The starting design is a nanobody that sits against a helical stretch of an EthD domain-containing protein, using all three CDR loops and part of its framework.

Target sequence: MIKVSILYPYRENGHFDVDYYCVTHMPLAAKLFGPSLKGWSVDVGINAGPPGTPPPYVAAGHFLFDSTDDFYKVSKSASEQLMADIPNYTDAGNGTTLISEIRISV

Starting nanobody: QVQLVESGGGLVQAGGSLRLSCAASGFIDDILVDAWFRRAPGKEREFVAAIDVDDGRAFYTDSVKGRFTISRDHAKNTVSLQMNSLRPEDTAVYYCATVDFDTMKIYWGQGTRVTVSA

All structures and binding outcomes here come from computation, and none has been measured. Residues are numbered sequentially along each chain, not by an antibody scheme.

The binder's hydrophobic side chains cover target Tyr20, Val23, Thr24, Pro27, Leu28 and Trp40, while its Asp30 and Asp54 form salt bridges with target Lys31. Each step is compared with the current lead, the best design so far.

What happens with D30W, which replaces the CDR1 aspartate paired with target Lys31 by tryptophan?

Result: The design ranks lower. It has no reliable pose, so blaming the lost charge or added bulk is an inference.

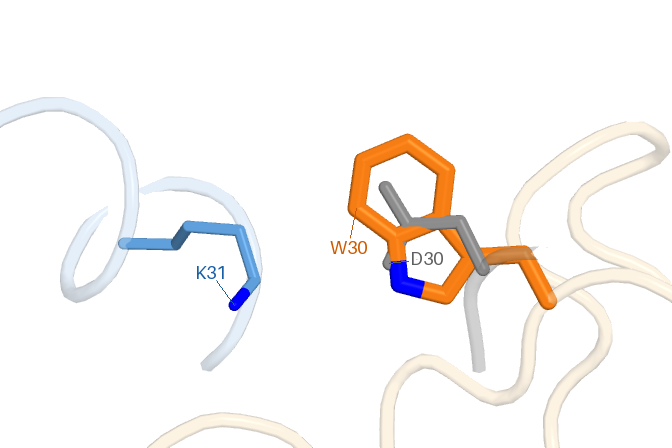
D30W is shown beside target Lys31, with the old side chain gray, the new one orange and the target blue. In every panel, a dashed line is a polar contact in that particular model; the discussion ignores those that don't recur across predictions.

Val33, also in CDR1, rests on target Pro27. How does V33W fare?

Result: Predicted binding is far weaker, and the binder cannot be placed with confidence. Tryptophan is probably too large for this spot.

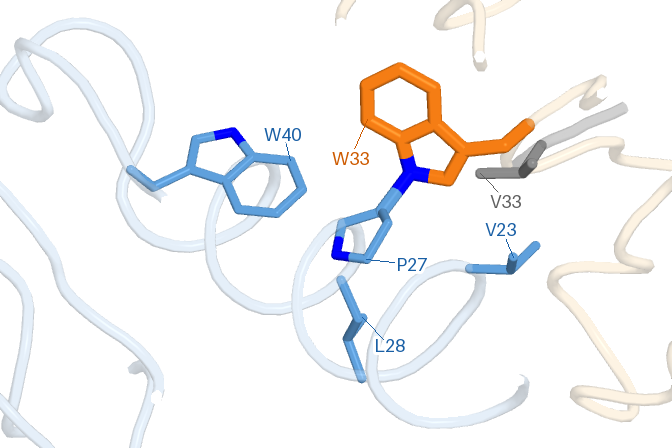
V33W with target Val23, Pro27, Leu28 and Trp40.

What if D30Y removes the salt bridge to target Lys31 while F59L removes the CDR2 ring lying on target Val23 and Trp40?

Result: The pair ranks far lower, with no dependable pose. Either loss could be responsible.

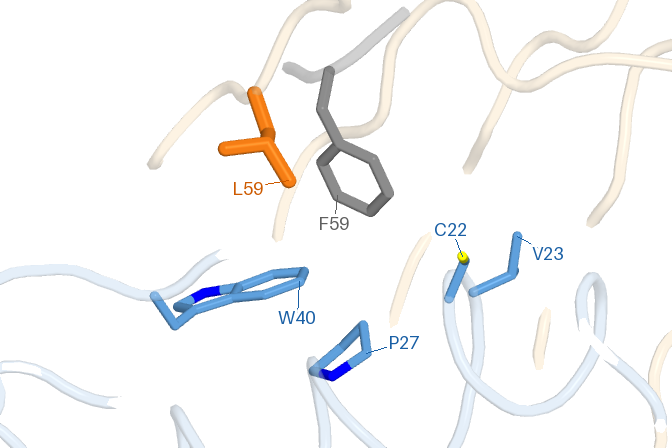
F59L with target Cys22, Val23, Pro27 and Trp40.

Leu32 in CDR1 touches target Pro27, Leu28 and Lys31. What does L32F do?

Result: Predicted binding is stronger, and this becomes the current lead. The ring meets the same residues, probably covering them more fully. Binder Phe47 reaches target Cys22 and binder Phe59 reaches Pro27, though binder Phe101 leaves Leu28. Binder Asp52 replaces Asp30 as a partner of Lys31.

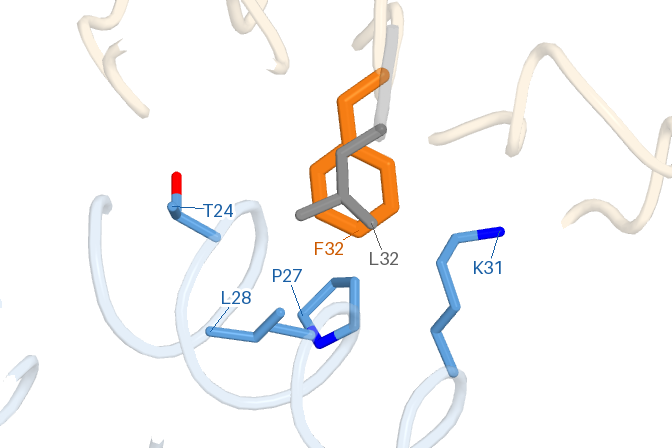
L32F with target Thr24, Pro27, Leu28 and Lys31.

Val99 in CDR3 now lies against target Val23. What about the polar swap V99N?

Result: It ranks far lower and yields no trustworthy pose. An amide pressed against valine would likely give up water without finding hydrogen bonds in return.

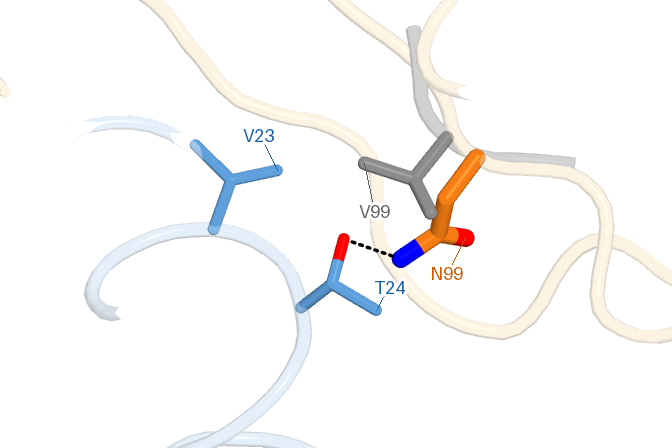
V99N with target Val23 and Thr24.

Asp52 in CDR2 pairs with target Lys31. What follows when D52M exchanges its charge for a flexible, nonpolar chain?

Result: The swap is predicted to strengthen binding greatly and is kept. Met52 lies against target Pro27 and Lys31, although binder Ile106 loses Val23. Covering the proline may be worth more than the salt bridge, particularly as binder Asp54 still pairs with the lysine.

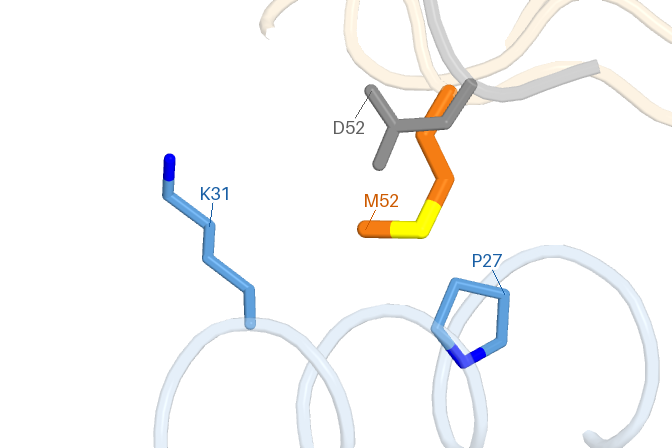
D52M with target Pro27 and Lys31.

In CDR2, Arg57 grazes target Ala30 and Lys31, and Phe59 covers target Pro27 and Trp40. How do R57I and F59M do together?

Result: Predicted binding is weaker. Ile57 makes no lasting contact, Met59 keeps only Trp40, and binder Met52 loses Lys31. Reduced coverage of Pro27 may contribute, but the swaps cannot be separated.

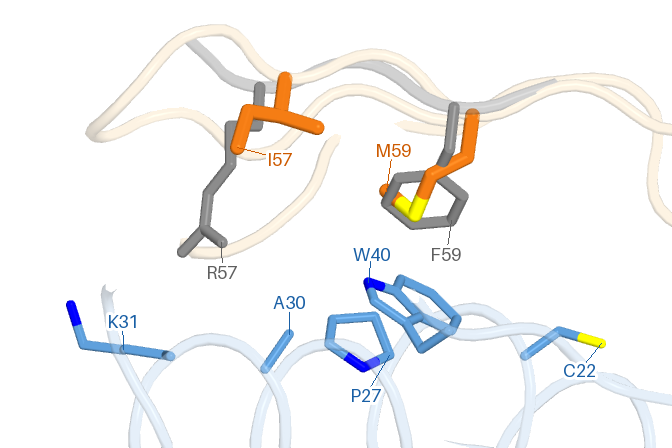
R57I and F59M with target Cys22, Pro27, Ala30, Lys31 and Trp40.

Binder Met52 spans target Pro27 and Lys31. What does the branched chain of M52L change?

Result: The design ranks far lower. Leu52 touches only Pro27, and binder Phe47 loses target Val23. Shape and reach seem to matter here, beyond being hydrophobic.

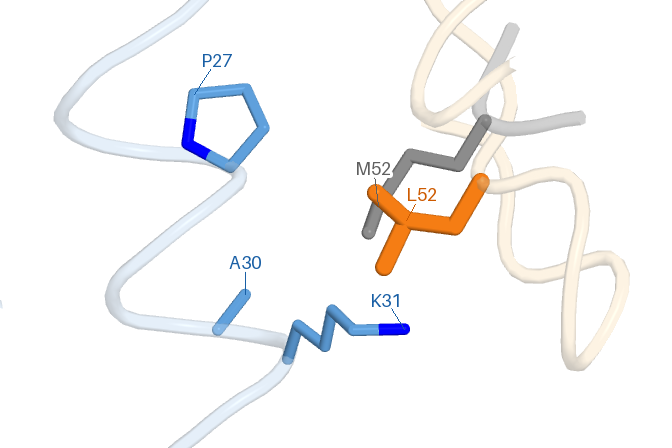
M52L with target Pro27, Ala30 and Lys31.

What if V33T gives the binder valine on target Pro27 a hydroxyl in place of a methyl?

Result: Predicted binding is about the same, so Val33 stays. Thr33 keeps Pro27 and hydrogen-bonds to the backbone of target Val23, while binder Phe101 regains Leu28. The bond may only repay the cost of taking the hydroxyl out of water.

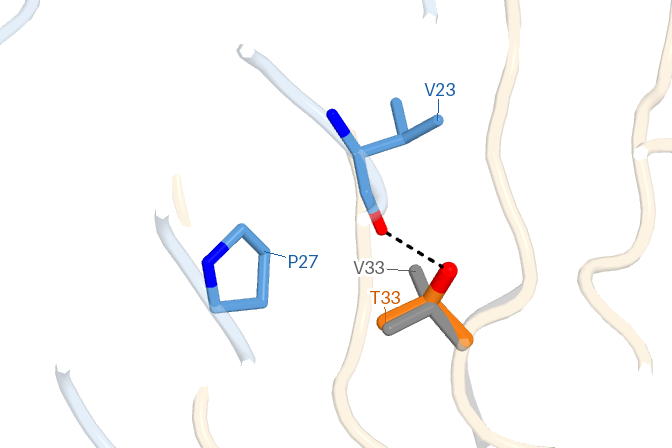
V33T with target Val23 and Pro27.

Binder Met52 touches target Pro27 and Lys31, and binder Phe59 touches Pro27 and Trp40. What comes of M52F with F59Y?

Result: The pair ranks higher and becomes the current lead. Phe52 rests on Pro27, Tyr59 keeps the old ring's contacts and hydrogen-bonds to the backbone of target Cys22, and binder Ile106 regains Val23. The new bond plausibly helps, but neither swap can be credited alone.

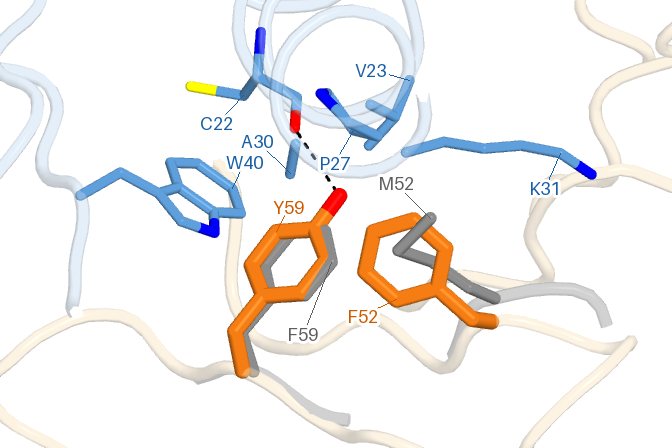
M52F and F59Y with target Cys22, Val23, Pro27, Ala30, Lys31 and Trp40.

Met104 in CDR3 stretches across target Tyr20, Thr24 and Leu28. How does M104L compare?

Result: The ranking hardly moves, and Met104 stays. Leu104 retains only Thr24, so the contacts do not explain this tolerance.

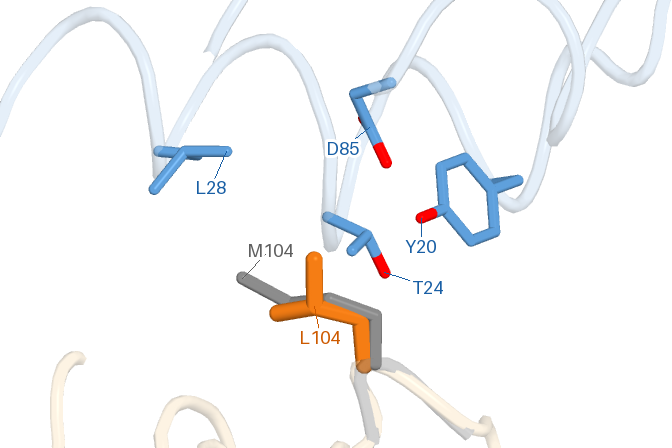
M104L with target Tyr20, Thr24, Leu28 and Asp85.

What happens when F52Y adds a hydroxyl to the binder ring on target Pro27?

Result: Predicted binding is essentially unchanged, and Phe52 stays. Tyr52 touches Pro27 and Lys31 and hydrogen-bonds to the Pro27 backbone, while binder Phe32 and Val33 gain target Thr24 and Val23, respectively. Again, shedding water may cancel the benefit.

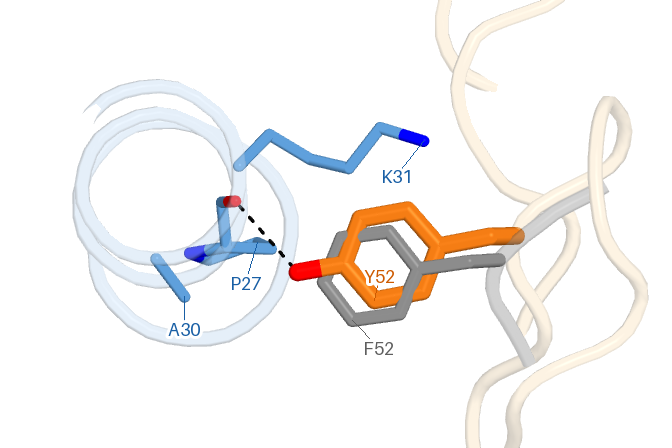
F52Y with target Pro27, Ala30 and Lys31.

Binder Val99 still meets target Val23. What does an aromatic ring do there, in V99Y?

Result: It is predicted to weaken binding sharply, leaving no reliable pose. Taken with V99N, this suggests a site suited to something both small and nonpolar.

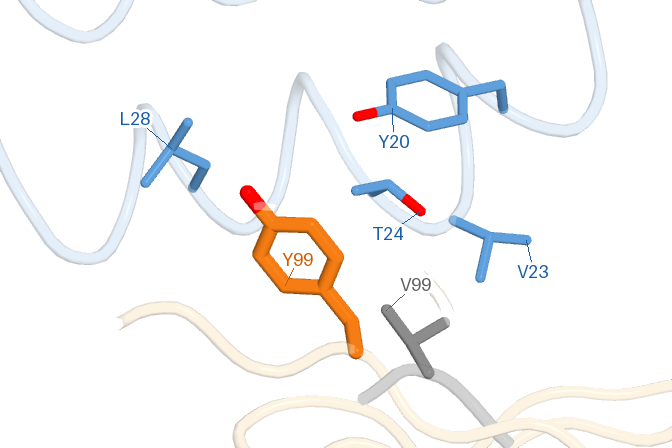
V99Y with target Tyr20, Val23, Thr24 and Leu28.

How does M104I fare at the methionine touching target Tyr20, Thr24 and Leu28?

Result: It ranks far lower. Ile104 keeps Tyr20 and Thr24, and binder Ile106 loses Val23. Leucine also gave up Leu28 and was tolerated, so isoleucine's branching next to the backbone is the likelier problem.

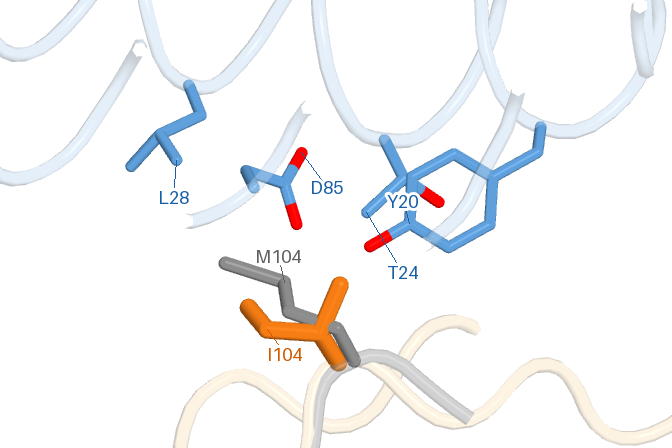
M104I with target Tyr20, Thr24, Leu28 and Asp85.

Binder Val33 now brushes target Val23 and Pro27, while binder Tyr59 bonds to Cys22 and covers Pro27 and Trp40. What of V33N with Y59E?

Result: Predicted binding is much weaker, and the pose is uncertain. An amide and a charge probably suit this nonpolar patch poorly, though their shares are unknown.

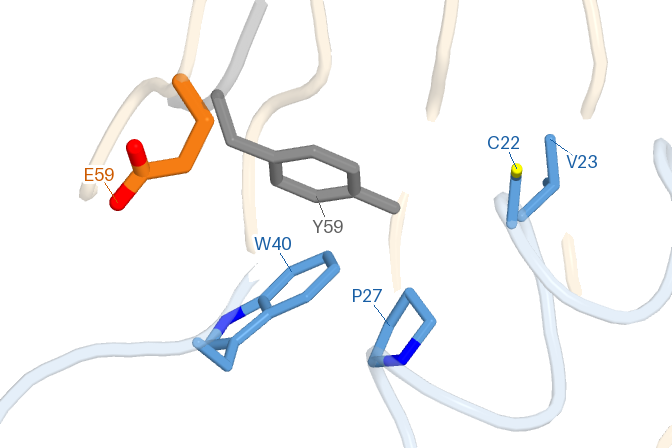
Y59E with target Cys22, Val23, Pro27 and Trp40.

Ala35, at the end of CDR1, only just reaches target Val23. What does enlarging it with A35F do?

Result: The design ranks far lower. Phe35 meets Val23 and Pro27, binder Phe52 gains target Ala30, and binder Arg57 bonds to the backbones of target Ala30 and Gly34. However, framework Phe37 loses target Asp19, and framework Phe47 loses Cys22 and Val23. The ring appears to lever the framework away.

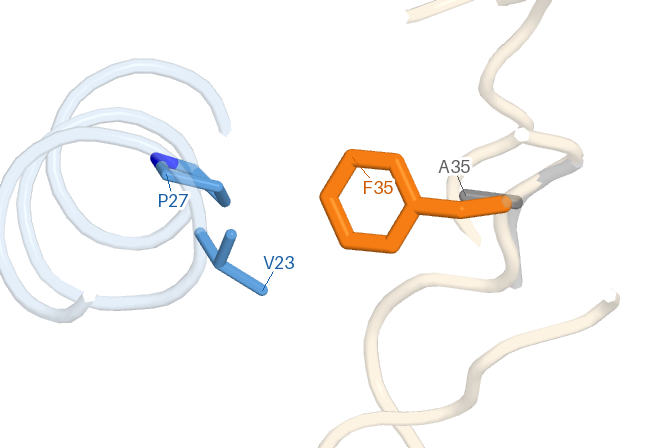
A35F with target Val23 and Pro27, the old binder laid onto the new pose.

Binder Phe32 covers target Pro27, Leu28 and Lys31, and binder Phe52 shares Pro27. What if F32N and F52R make both polar?

Result: Predicted binding is far weaker, with no credible pose. Stripping the rings from Pro27 and bringing a positive charge near Lys31 could both contribute.

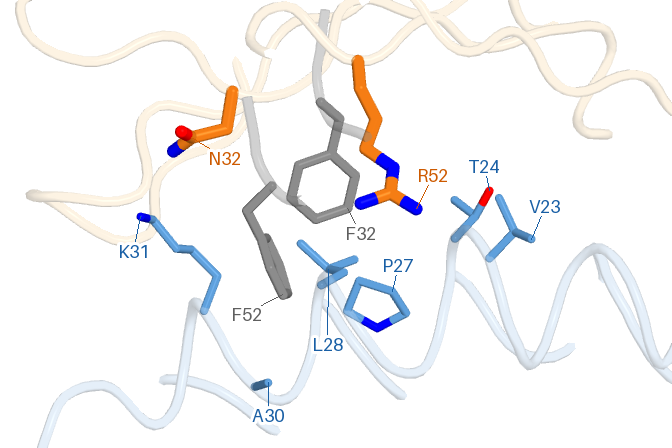
F32N and F52R with target Val23, Thr24, Pro27, Leu28, Ala30 and Lys31.

What happens when F32L restores leucine against target Pro27, Leu28 and Lys31, and I106K replaces the CDR3 isoleucine on target Tyr20 and Val23?

Result: This step ranks far lower. Leu32 keeps the same partners, but Lys106 merely skims target Asp19, Tyr20 and Thr24. Binder Asp30 takes over Lys31 from Asp54 and binder Phe52 gains Ala30, while binder Phe47 loses Cys22 and binder Val99 loses Val23. Leu32 ranked below Phe32 earlier, and the lysine probably adds a cost.

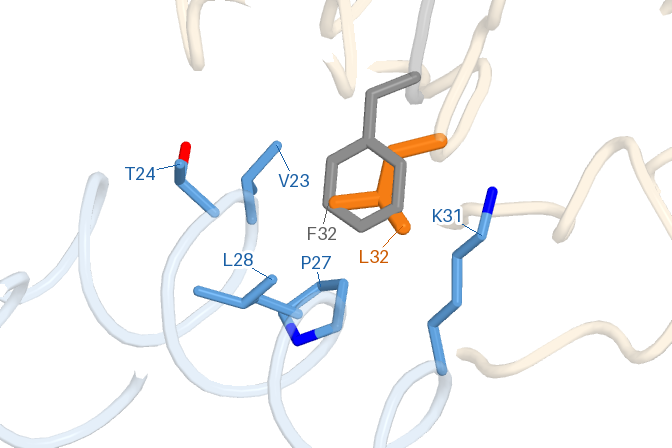
F32L with target Val23, Thr24, Pro27, Leu28 and Lys31.

Binder Val33 lightly contacts target Val23 and Pro27, and binder Phe52 lies on Pro27. How do the nonpolar swaps V33L and F52I fare together?

Result: They are predicted to weaken binding greatly, and no clear pose emerges. Crowding at position 33 or a poorly fitting branched chain at 52 could explain it.

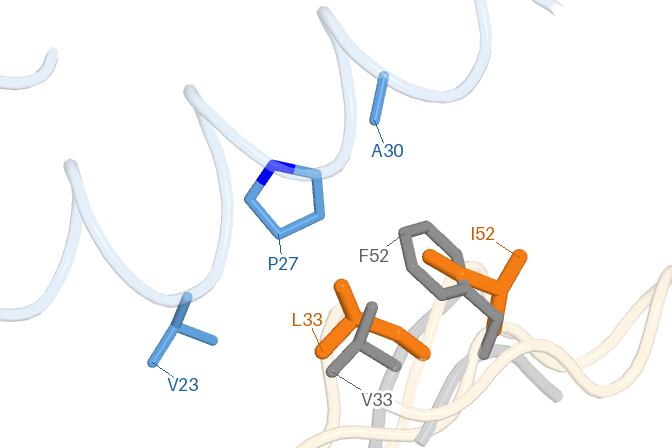
V33L and F52I with target Val23, Pro27 and Ala30.

The best design overall carries L32F, D52F (by way of methionine) and F59Y. It ranks far higher than the start, and its interface is predicted with confidence.

Final nanobody: QVQLVESGGGLVQAGGSLRLSCAASGFIDDIFVDAWFRRAPGKEREFVAAIFVDDGRAYYTDSVKGRFTISRDHAKNTVSLQMNSLRPEDTAVYYCATVDFDTMKIYWGQGTRVTVSA

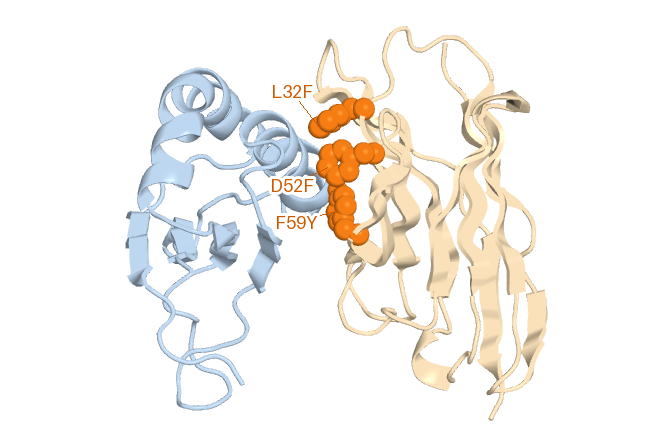
The final complex, with the target pale blue, the binder pale orange and the side chains changed by L32F, D52F and F59Y as orange spheres.

What, then, does this target want? The predictions favor broad nonpolar cover around target Pro27, from phenylalanine at binder position 32, phenylalanine or tyrosine at 52, and a tyrosine at 59 that also reaches target Trp40 and the Cys22 backbone. Methionine at 52 is also far preferable to aspartate or leucine. Nearby, they favor small binder residues: valine or threonine at 33, alanine at 35 and valine at 99. Position 104 takes methionine or leucine.

The favored design also keeps binder Phe37, Phe47, Phe101, Ile106 and Trp108 against the helical stretch, with salt bridges from binder Asp54 to target Lys31 and from binder Arg45 to target Asp19. The predictions argue against large rings at 33, 35 and 99, asparagine at 99, isoleucine at 104 and, on the evidence of paired swaps, new charges on the nonpolar face. An extra hydrogen bond does not by itself guarantee stronger predicted binding.